Design review: a minibinder against stress response protein nst1

The target, stress response protein nst1 from Eggerthellaceae (possibly one domain of it): MKPYYEGWYMKQQQGEDVLAVIPGRAQDSAFIQVVSNRGSRFLPYPLEAFDRTDGSMRIGDSLFTPYGMQLRIDEPDFELVGSVRYDHLLPLRSDIMGPFAYVPMETKHTVFSMRHQVTGSIRLNGDALDIRNGIGYMEGDRGHTFPRSYFWMQCLDVRQDASVMLAIAEIPLGPIRFTGCIGIVALGETEYRFATYRGVRIVEHTPTMAEVRQGDMSLRVEVLDDRGHKLQAPAQGLMDRTIHESPSVPARIRFVKGGEPLLDEMESQTSYEFVSPASA

The starting binder, 64 residues long: QDKLTSIKATLYKDEKGEKQLKFYPKFNGKDLKLDLFEFFVFMHEHKDNPENLEGFREFMEELQ

The predicted pose of the binder on its target:
Amino acid sequence: MKPYYEGWYMKQQQGEDVLAVIPGRAQDSAFIQVVSNRGSRFLPYPLEAFDRTDGSMRIGDSLFTPYGMQLRIDEPDFELVGSVRYDHLLPLRSDIMGPFAYVPMETKHTVFSMRHQVTGSIRLNGDALDIRNGIGYMEGDRGHTFPRSYFWMQCLDVRQDASVMLAIAEIPLGPIRFTGCIGIVALGETEYRFATYRGVRIVEHTPTMAEVRQGDMSLRVEVLDDRGHKLQAPAQGLMDRTIHESPSVPARIRFVKGGEPLLDEMESQTSYEFVSPASA
Amino acid sequence: QDKLTSIKATLYKDEKGEKQLKFYPKFNGKDLKLDLFEFFVFMHEHKDNPENLEGFREFMEELQ
Repeated sequence: MKPYYEGWYMKQQQGEDVLAVIPGRAQDSAFIQVVSNRGSRFLPYPLEAFDRTDGSMRIGDSLFTPYGMQLRIDEPDFELVGSVRYDHLLPLRSDIMGPFAYVPMETKHTVFSMRHQVTGSIRLNGDALDIRNGIGYMEGDRGHTFPRSYFWMQCLDVRQDASVMLAIAEIPLGPIRFTGCIGIVALGETEYRFATYRGVRIVEHTPTMAEVRQGDMSLRVEVLDDRGHKLQAPAQGLMDRTIHESPSVPARIRFVKGGEPLLDEMESQTSYEFVSPASA
Repeated sequence: QDKLTSIKATLYKDEKGEKQLKFYPKFNGKDLKLDLFEFFVFMHEHKDNPENLEGFREFMEELQ
């Protein structure tokens, strides 16, 4: 029997406030991870507190959907209560898994929305966050084997009306492993996709920088300060791996199409994760 | 015609000693020879035909 995991990444930001809420389950437990520019917290739950339907995930007294969340987390040393609603979701034009959506894979990745409006009110450890004009991003993963090494970033840019994600991961495929790559640049409602199944090439890749090219497009992401918070991640369906994540780091992002830079910005609130199995 | 009739693969070691796959789909009566990258693009280009998709599904099941 292969272990199972499932988790969503639900980001909201307004001004300098960035909050990611990561509900999910592993084989024997459930969890809510909270990452913000004010700190992080891992909240374990018994698996019996996890209830999944087609459109929702309930963990304890908190409810998560593609259209928002209702938070009721009240621990002696941690409080996160309230609700947010997502409107004007920007889904991908086709499944990010491409041909792999219809065949067995160790992991299935889903982007629910590249960018959406966020409204609501929450309280984080006594501090009120009244979100009147926020923006958000939402994705999820499920399966049996979480990648052992990967680079992941996600960025929302209000002024450029842009959303960028780039993931480079070591993917098992039968007797081999390969480096998979998925990248999405959304400018307004226009979607540009980099994908292994579309012939993307990884030109350069370090722990803090990645450059990829596909046809007449290129995307370069360079993280300039990688300070971050420790998170828990499943390995073989167990919560026994720690990943380094930063919800808000400065990064230079450059997207070129047809020789024209359509995005060339220094972003102050880029979400970033890097995991390598050689790290001690 | 858009007809996939079989897929075979061979396992080999590259110059760095890393395990790799070479793919041999038979497509429209012709034997193709594709590296991993080319195979992913091929699968993406032909997944919308239900018969081809079933062939890819069966192959990926066996590869596991």

The site is largely hydrophobic and combines three stretches of the target: G98 to E106, L173 to T179, and T196 to G199. The binder's first helix lies across P99, F100, I176, F178, T196 and Y197, and its second runs past Y102, V103, P104 and L173. Its strands reach P175 and I176. Residues numbered up to 64 in this review are the binder's, and higher numbers are the target's. All structures and outcomes here are predictions from a structural model, plausible but never checked by measurement.

Round 1. The way I see it, F56I+L63N is a large loss for predicted binding. The model cannot place the variant with confidence, so only the old contacts are available. In the second helix, F56 grazes the target's V103, while L63 rests on L173 and P175. A polar asparagine probably suits that nonpolar patch poorly, though shrinking F56 could also disturb the binder's own packing.

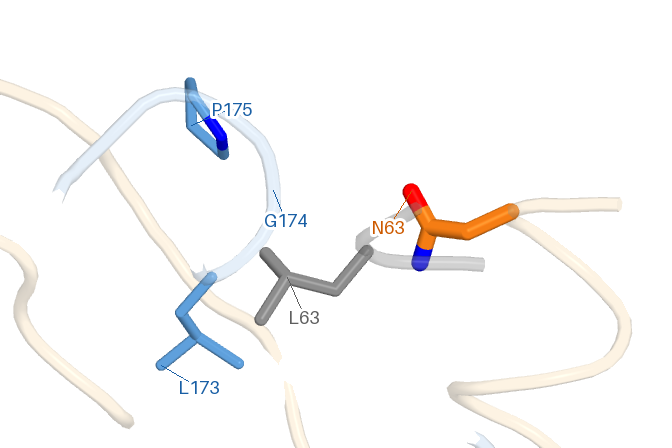
L63N by the target's L173, G174 and P175, with the variant laid onto the earlier pose; the old side chain is gray, the new one orange and the target's residues blue. Throughout, dashed lines are the polar contacts of just the one model drawn; the description keeps to bonds found in a majority of the models.

Round 2. The L21W+M43V mutant is predicted to bind far less avidly than the running best, still the starting design. No reliable pose emerges. L21, on the second strand, ordinarily meets the target's I176, and M43, on the first helix, covers P99 and F100. Tryptophan may be too bulky for the former position, or valine too short for the latter.

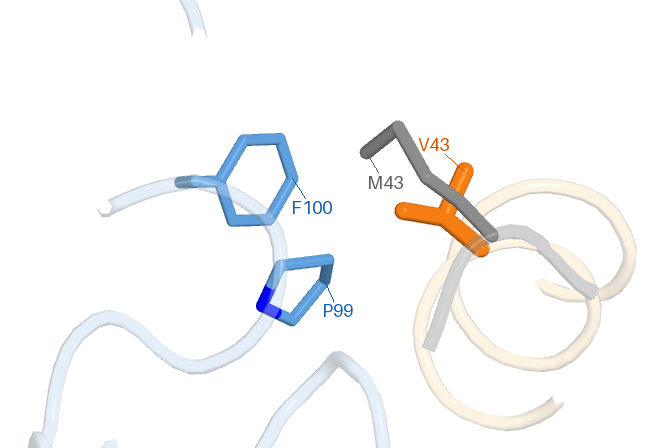
M43V by the target's P99 and F100, with the variant laid onto the earlier pose.

Round 3. Predicted consequence of Q1M+M43F: greatly weakened binding. Again the placement is uncertain. Q1, at the binder's tip, has no lasting contact with the target, so suspicion falls on position 43. With both valine and phenylalanine appearing in losing variants, I infer that P99 and F100 suit methionine's flexible, unbranched chain, although neither substitution is tested alone.

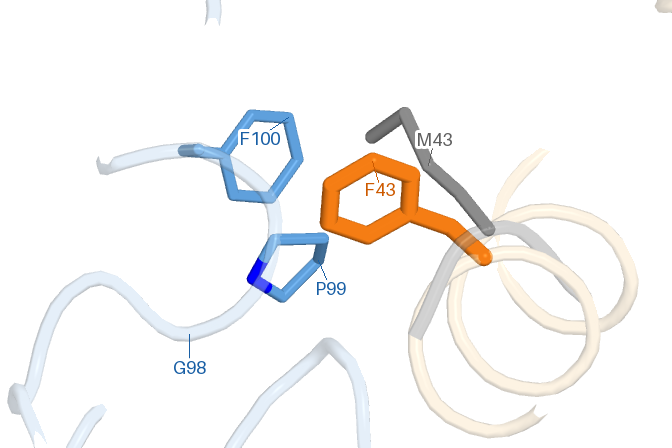
M43F by the target's G98, P99 and F100, with the variant laid onto the earlier pose.

Round 4. Expected affinity for the target after Q20V+E61Y: sharply reduced. The variant has no dependable pose. Q20, on the second strand, only brushes the target's I176, and E61, on the second helix, only brushes P104. Both changes make a polar side chain more hydrophobic, but such marginal contacts do not explain a loss this large.

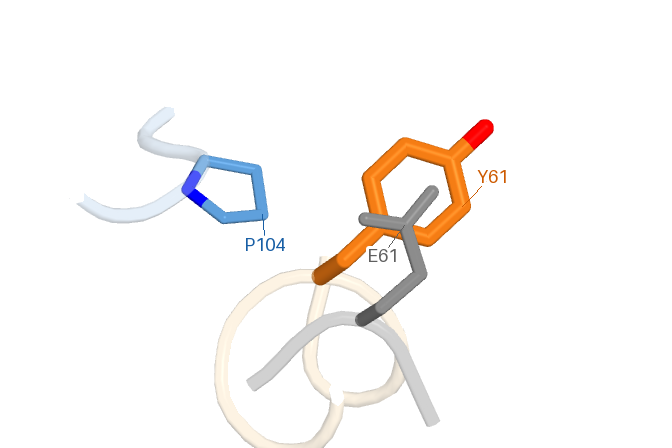
E61Y by the target's P104, with the variant laid onto the earlier pose.

Round 5. As I read the prediction, L36Y+R57M is a heavy loss for binding. The model settles on no trustworthy arrangement. In the running best, L36 on the first helix sits against the target's I176 and F178, and R57 on the second hydrogen-bonds to the backbone of Y102. Tyrosine may crowd the first spot, and a methionine side chain cannot supply that hydrogen bond.

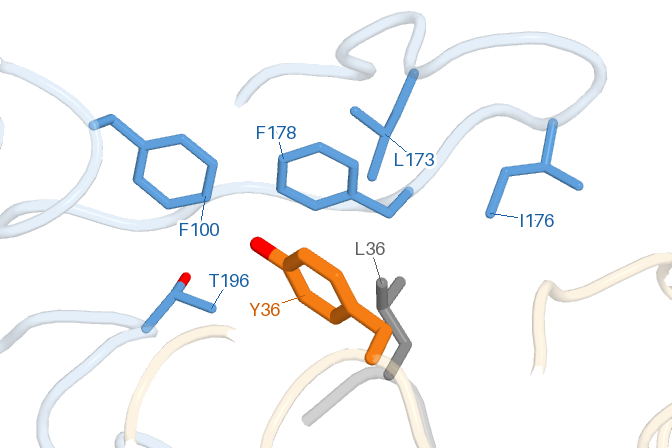
L36Y among the target's F100, L173, I176, F178 and T196.

Round 6. The L53I+L63I mutant should, by prediction, bind about as well as the running best. I53, in the second helix, lies on the target's Y102 as leucine does. I63 keeps L173 but lets go of P175, and the binder's F40 loses Y197. Swapping leucine for its isomer preserves size and hydrophobicity, which may be why it is tolerated. The starting design remains the running best.

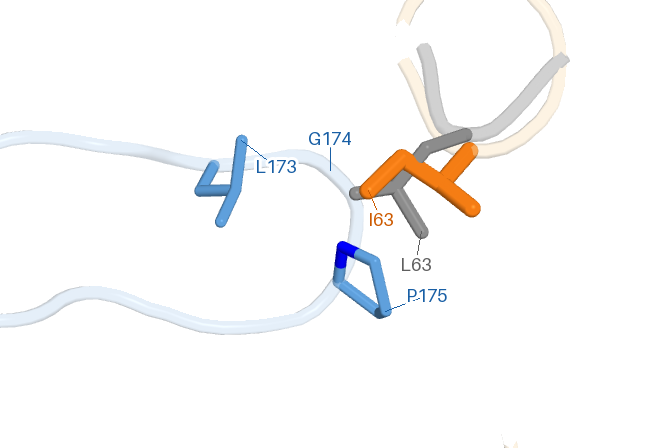
L63I by the target's L173, G174 and P175.

Round 7. Predicted consequence of F37Y+H44N: greatly strengthened binding. Both positions are on the first helix. Where F37 only skims the target's T196, Y37 packs against F178 and T196 and hydrogen-bonds to the backbone of T179. N44 retains histidine's contacts with P99 and Y197 and adds a hydrogen bond to the Y197 backbone. The binder's Q64 also gains L173, while F40 loses Y197. The tyrosine hydroxyl and asparagine amide plausibly anchor the helix to exposed backbone, though their shares of the gain cannot be separated. Both changes carry forward into the new running best.

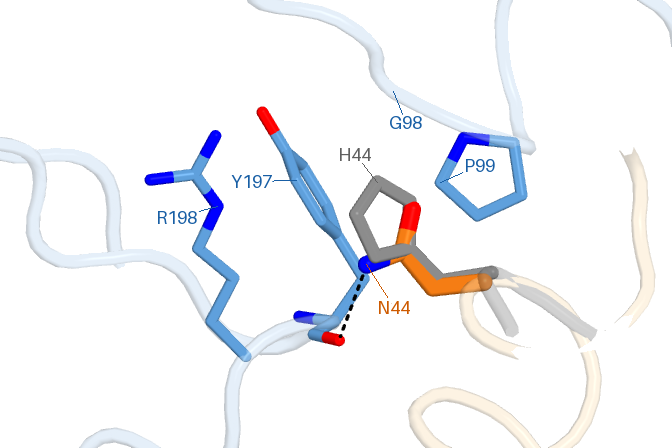
H44N by the target's G98, P99, Y197 and R198.

Round 8. Modelled affinity for the target after E61D+L63Q: much reduced. The shorter D61 hardly reaches the target's P104, against which E61 now packs, and Q63 gives up L173 without finding a steady partner. Elsewhere, M43 loses F100, R57 loses V103 and Q64 loses L173. Together with rounds 1 and 6, this suggests that position 63 needs a nonpolar side chain, though D61 may share the cost.

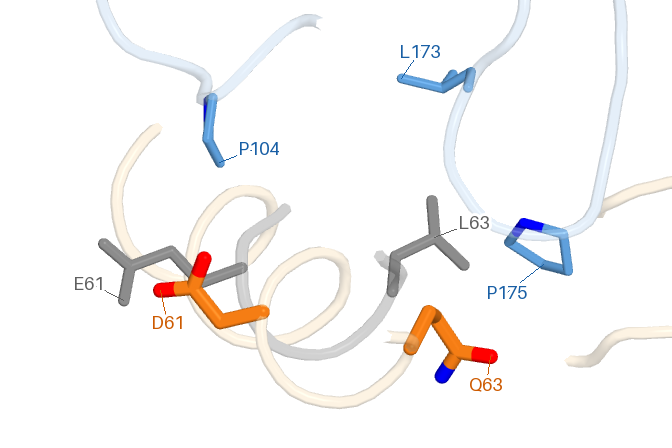
L63Q and E61D by the target's P104, L173 and P175.

Round 9. The way I see it, K47G+M60F is a loss for predicted binding. K47, in the loop after the first helix, lies along the target's G98, P99 and Y102, and glycine keeps none of these contacts. F60 holds methionine's contacts with V103, P104 and L173 and adds F100, while Q64 slips off L173. Removing the lysine and loosening the loop may outweigh anything the ring offers, but F60 could itself be a poor fit.

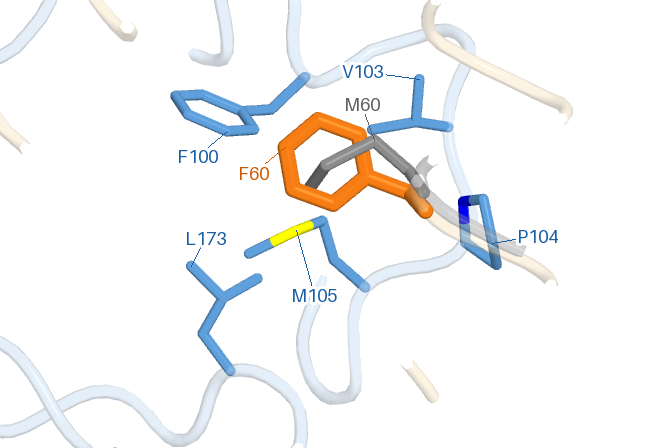
M60F among the target's F100, V103, P104, M105 and L173.

Round 10. The L36M+R57Y mutant is expected to bind far less avidly than the running best. M36 still meets the target's I176 and F178, and Y57 adds Y102 to arginine's contact with V103. However, M43 comes off F100 and Q64 off L173. The changed residues' own contacts do not account for the drop; one of the new side chains may shift how the helices sit.

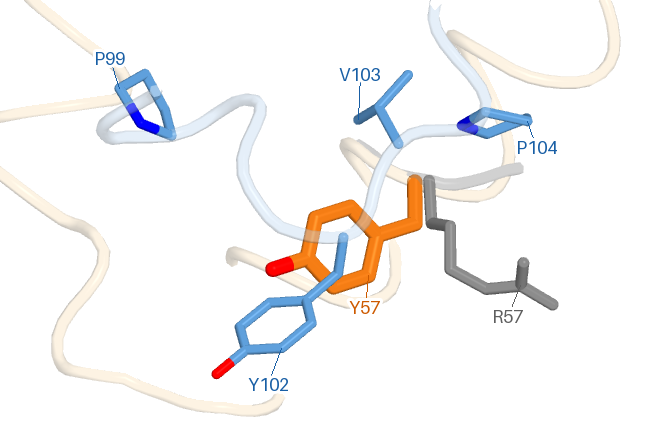
R57Y by the target's P99, Y102, V103 and P104.

Round 11. Computed consequence of N44Y+Q64S: severely weakened binding. Y44 stays on the target's P99 and Y197, but trades the Y197 backbone hydrogen bond for packing and a hydrogen bond with R198. At the binder's C-terminus, Q64 bonds to the P104 backbone and touches L173, whereas S64 merely skims G174. K47 also loses G98. The R198 contact apparently cannot make up for what is surrendered at the two positions.

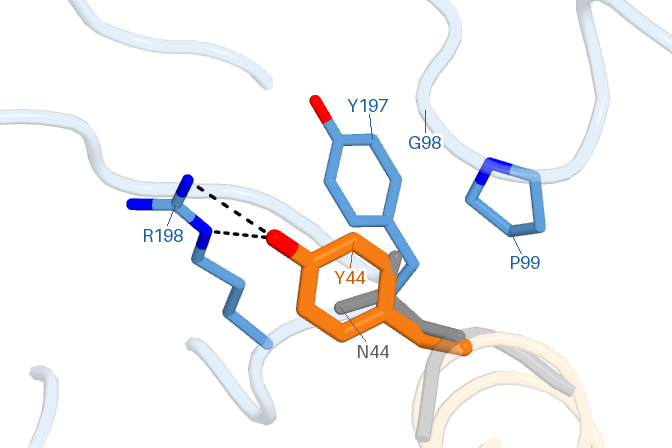
N44Y by the target's G98, P99, Y197 and R198.

Round 12. Predicted affinity for the target after K19W+F40R: drastically reduced. The complex cannot be modelled with confidence. K19, on the second strand, only grazes the target's P175 and I176, but F40 occupies the middle of the interface, among F100, L173, F178 and T196. Burying arginine's charge there is the likelier problem, though a contribution from W19 is not excluded.

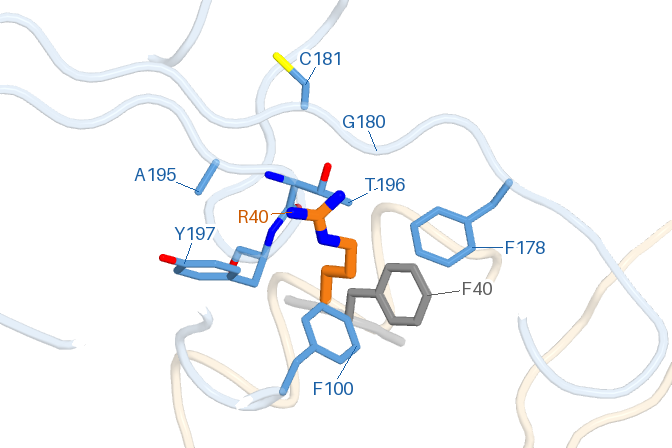
F40R by the target's F100, F178, T196 and Y197, with the variant laid onto the earlier pose.

Round 13. As I read the model, L36V+F40I is a gain for binding. V36 keeps the target's I176 and F178. I40 keeps F100, F178 and T196, and exchanges L173 for Y197. The neighbouring V41 also reaches Y197, R57 trades its V103 contact for a hydrogen bond to the Y102 backbone, and Q64 leaves L173. Smaller hydrophobic side chains may let the first helix seat more snugly, though neither change can be credited alone. Both carry forward into the new running best.

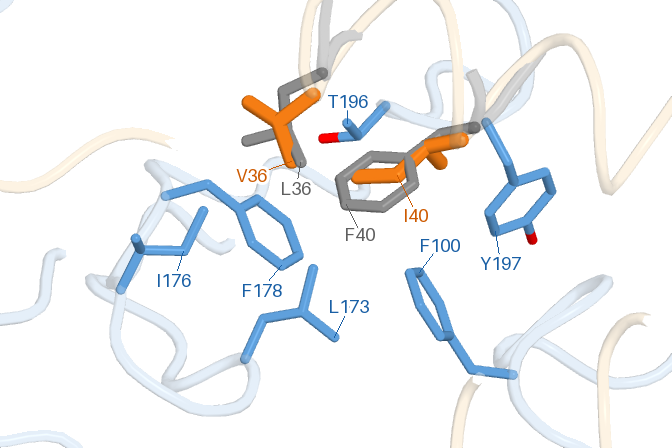
F40I and L36V among the target's F100, L173, I176, F178, T196 and Y197.

Round 14. The L11F+N44W mutant is predicted to bind less avidly than the running best. F11, on the first strand, rests on the target's P175 just as leucine does. W44 covers G98, P99 and Y197 but lacks the backbone hydrogen bond, and K47 loses G98 and P99. As in round 11, a large ring at 44 seems to sacrifice that bond and displace the lysine, although F11 may contribute to the loss.

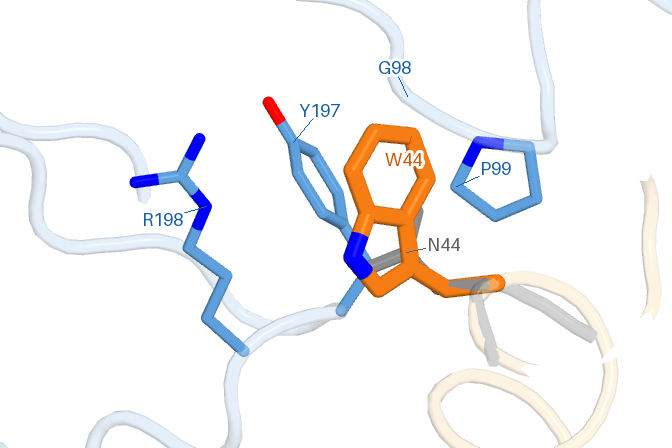
N44W by the target's G98, P99, Y197 and R198.

The best design overall comes from round 13 and carries L36V+F37Y+F40I+H44N. It has a confidently modelled interface and is predicted to bind far better than the start.

Final sequence: QDKLTSIKATLYKDEKGEKQLKFYPKFNGKDLKLDVYEFIVFMNEHKDNPENLEGFREFMEELQ

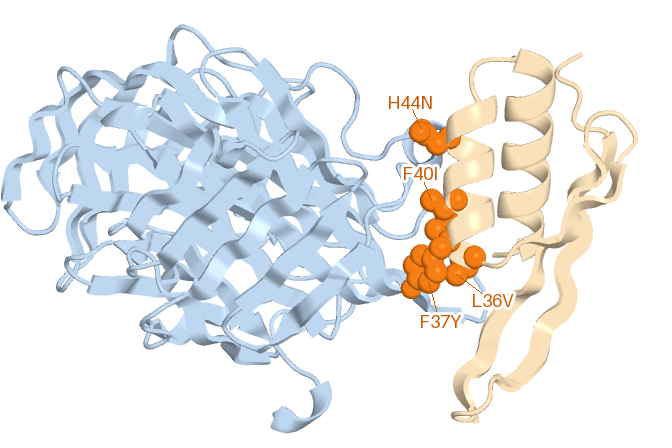
The whole final complex, with the target pale blue, the binder pale orange and the side chains that differ from the start as orange spheres.

The predictions favor a binder whose first helix carries the interface, with compact hydrophobic side chains at 36 and 40 against the target's F100, I176 and F178, and a flexible methionine at 43 over P99 and F100. They favor hydrogen bonds to the target's backbone around this core: Y37 to T179, N44 to Y197 and R57 to Y102. K47 is worth keeping along G98, P99 and Y102, as are nonpolar residues at 53, 60 and 63 facing Y102, V103, P104 and L173, and leucines at 11 and 21 by P175 and I176. With the caveat that every change is tested in a pair, the predictions argue against charge at 40, polar residues at 63, glycine at 47, and aromatic rings at 36 or 43 or in place of N44. Extra contacts from a bulkier side chain are no assurance of better predicted binding on this surface.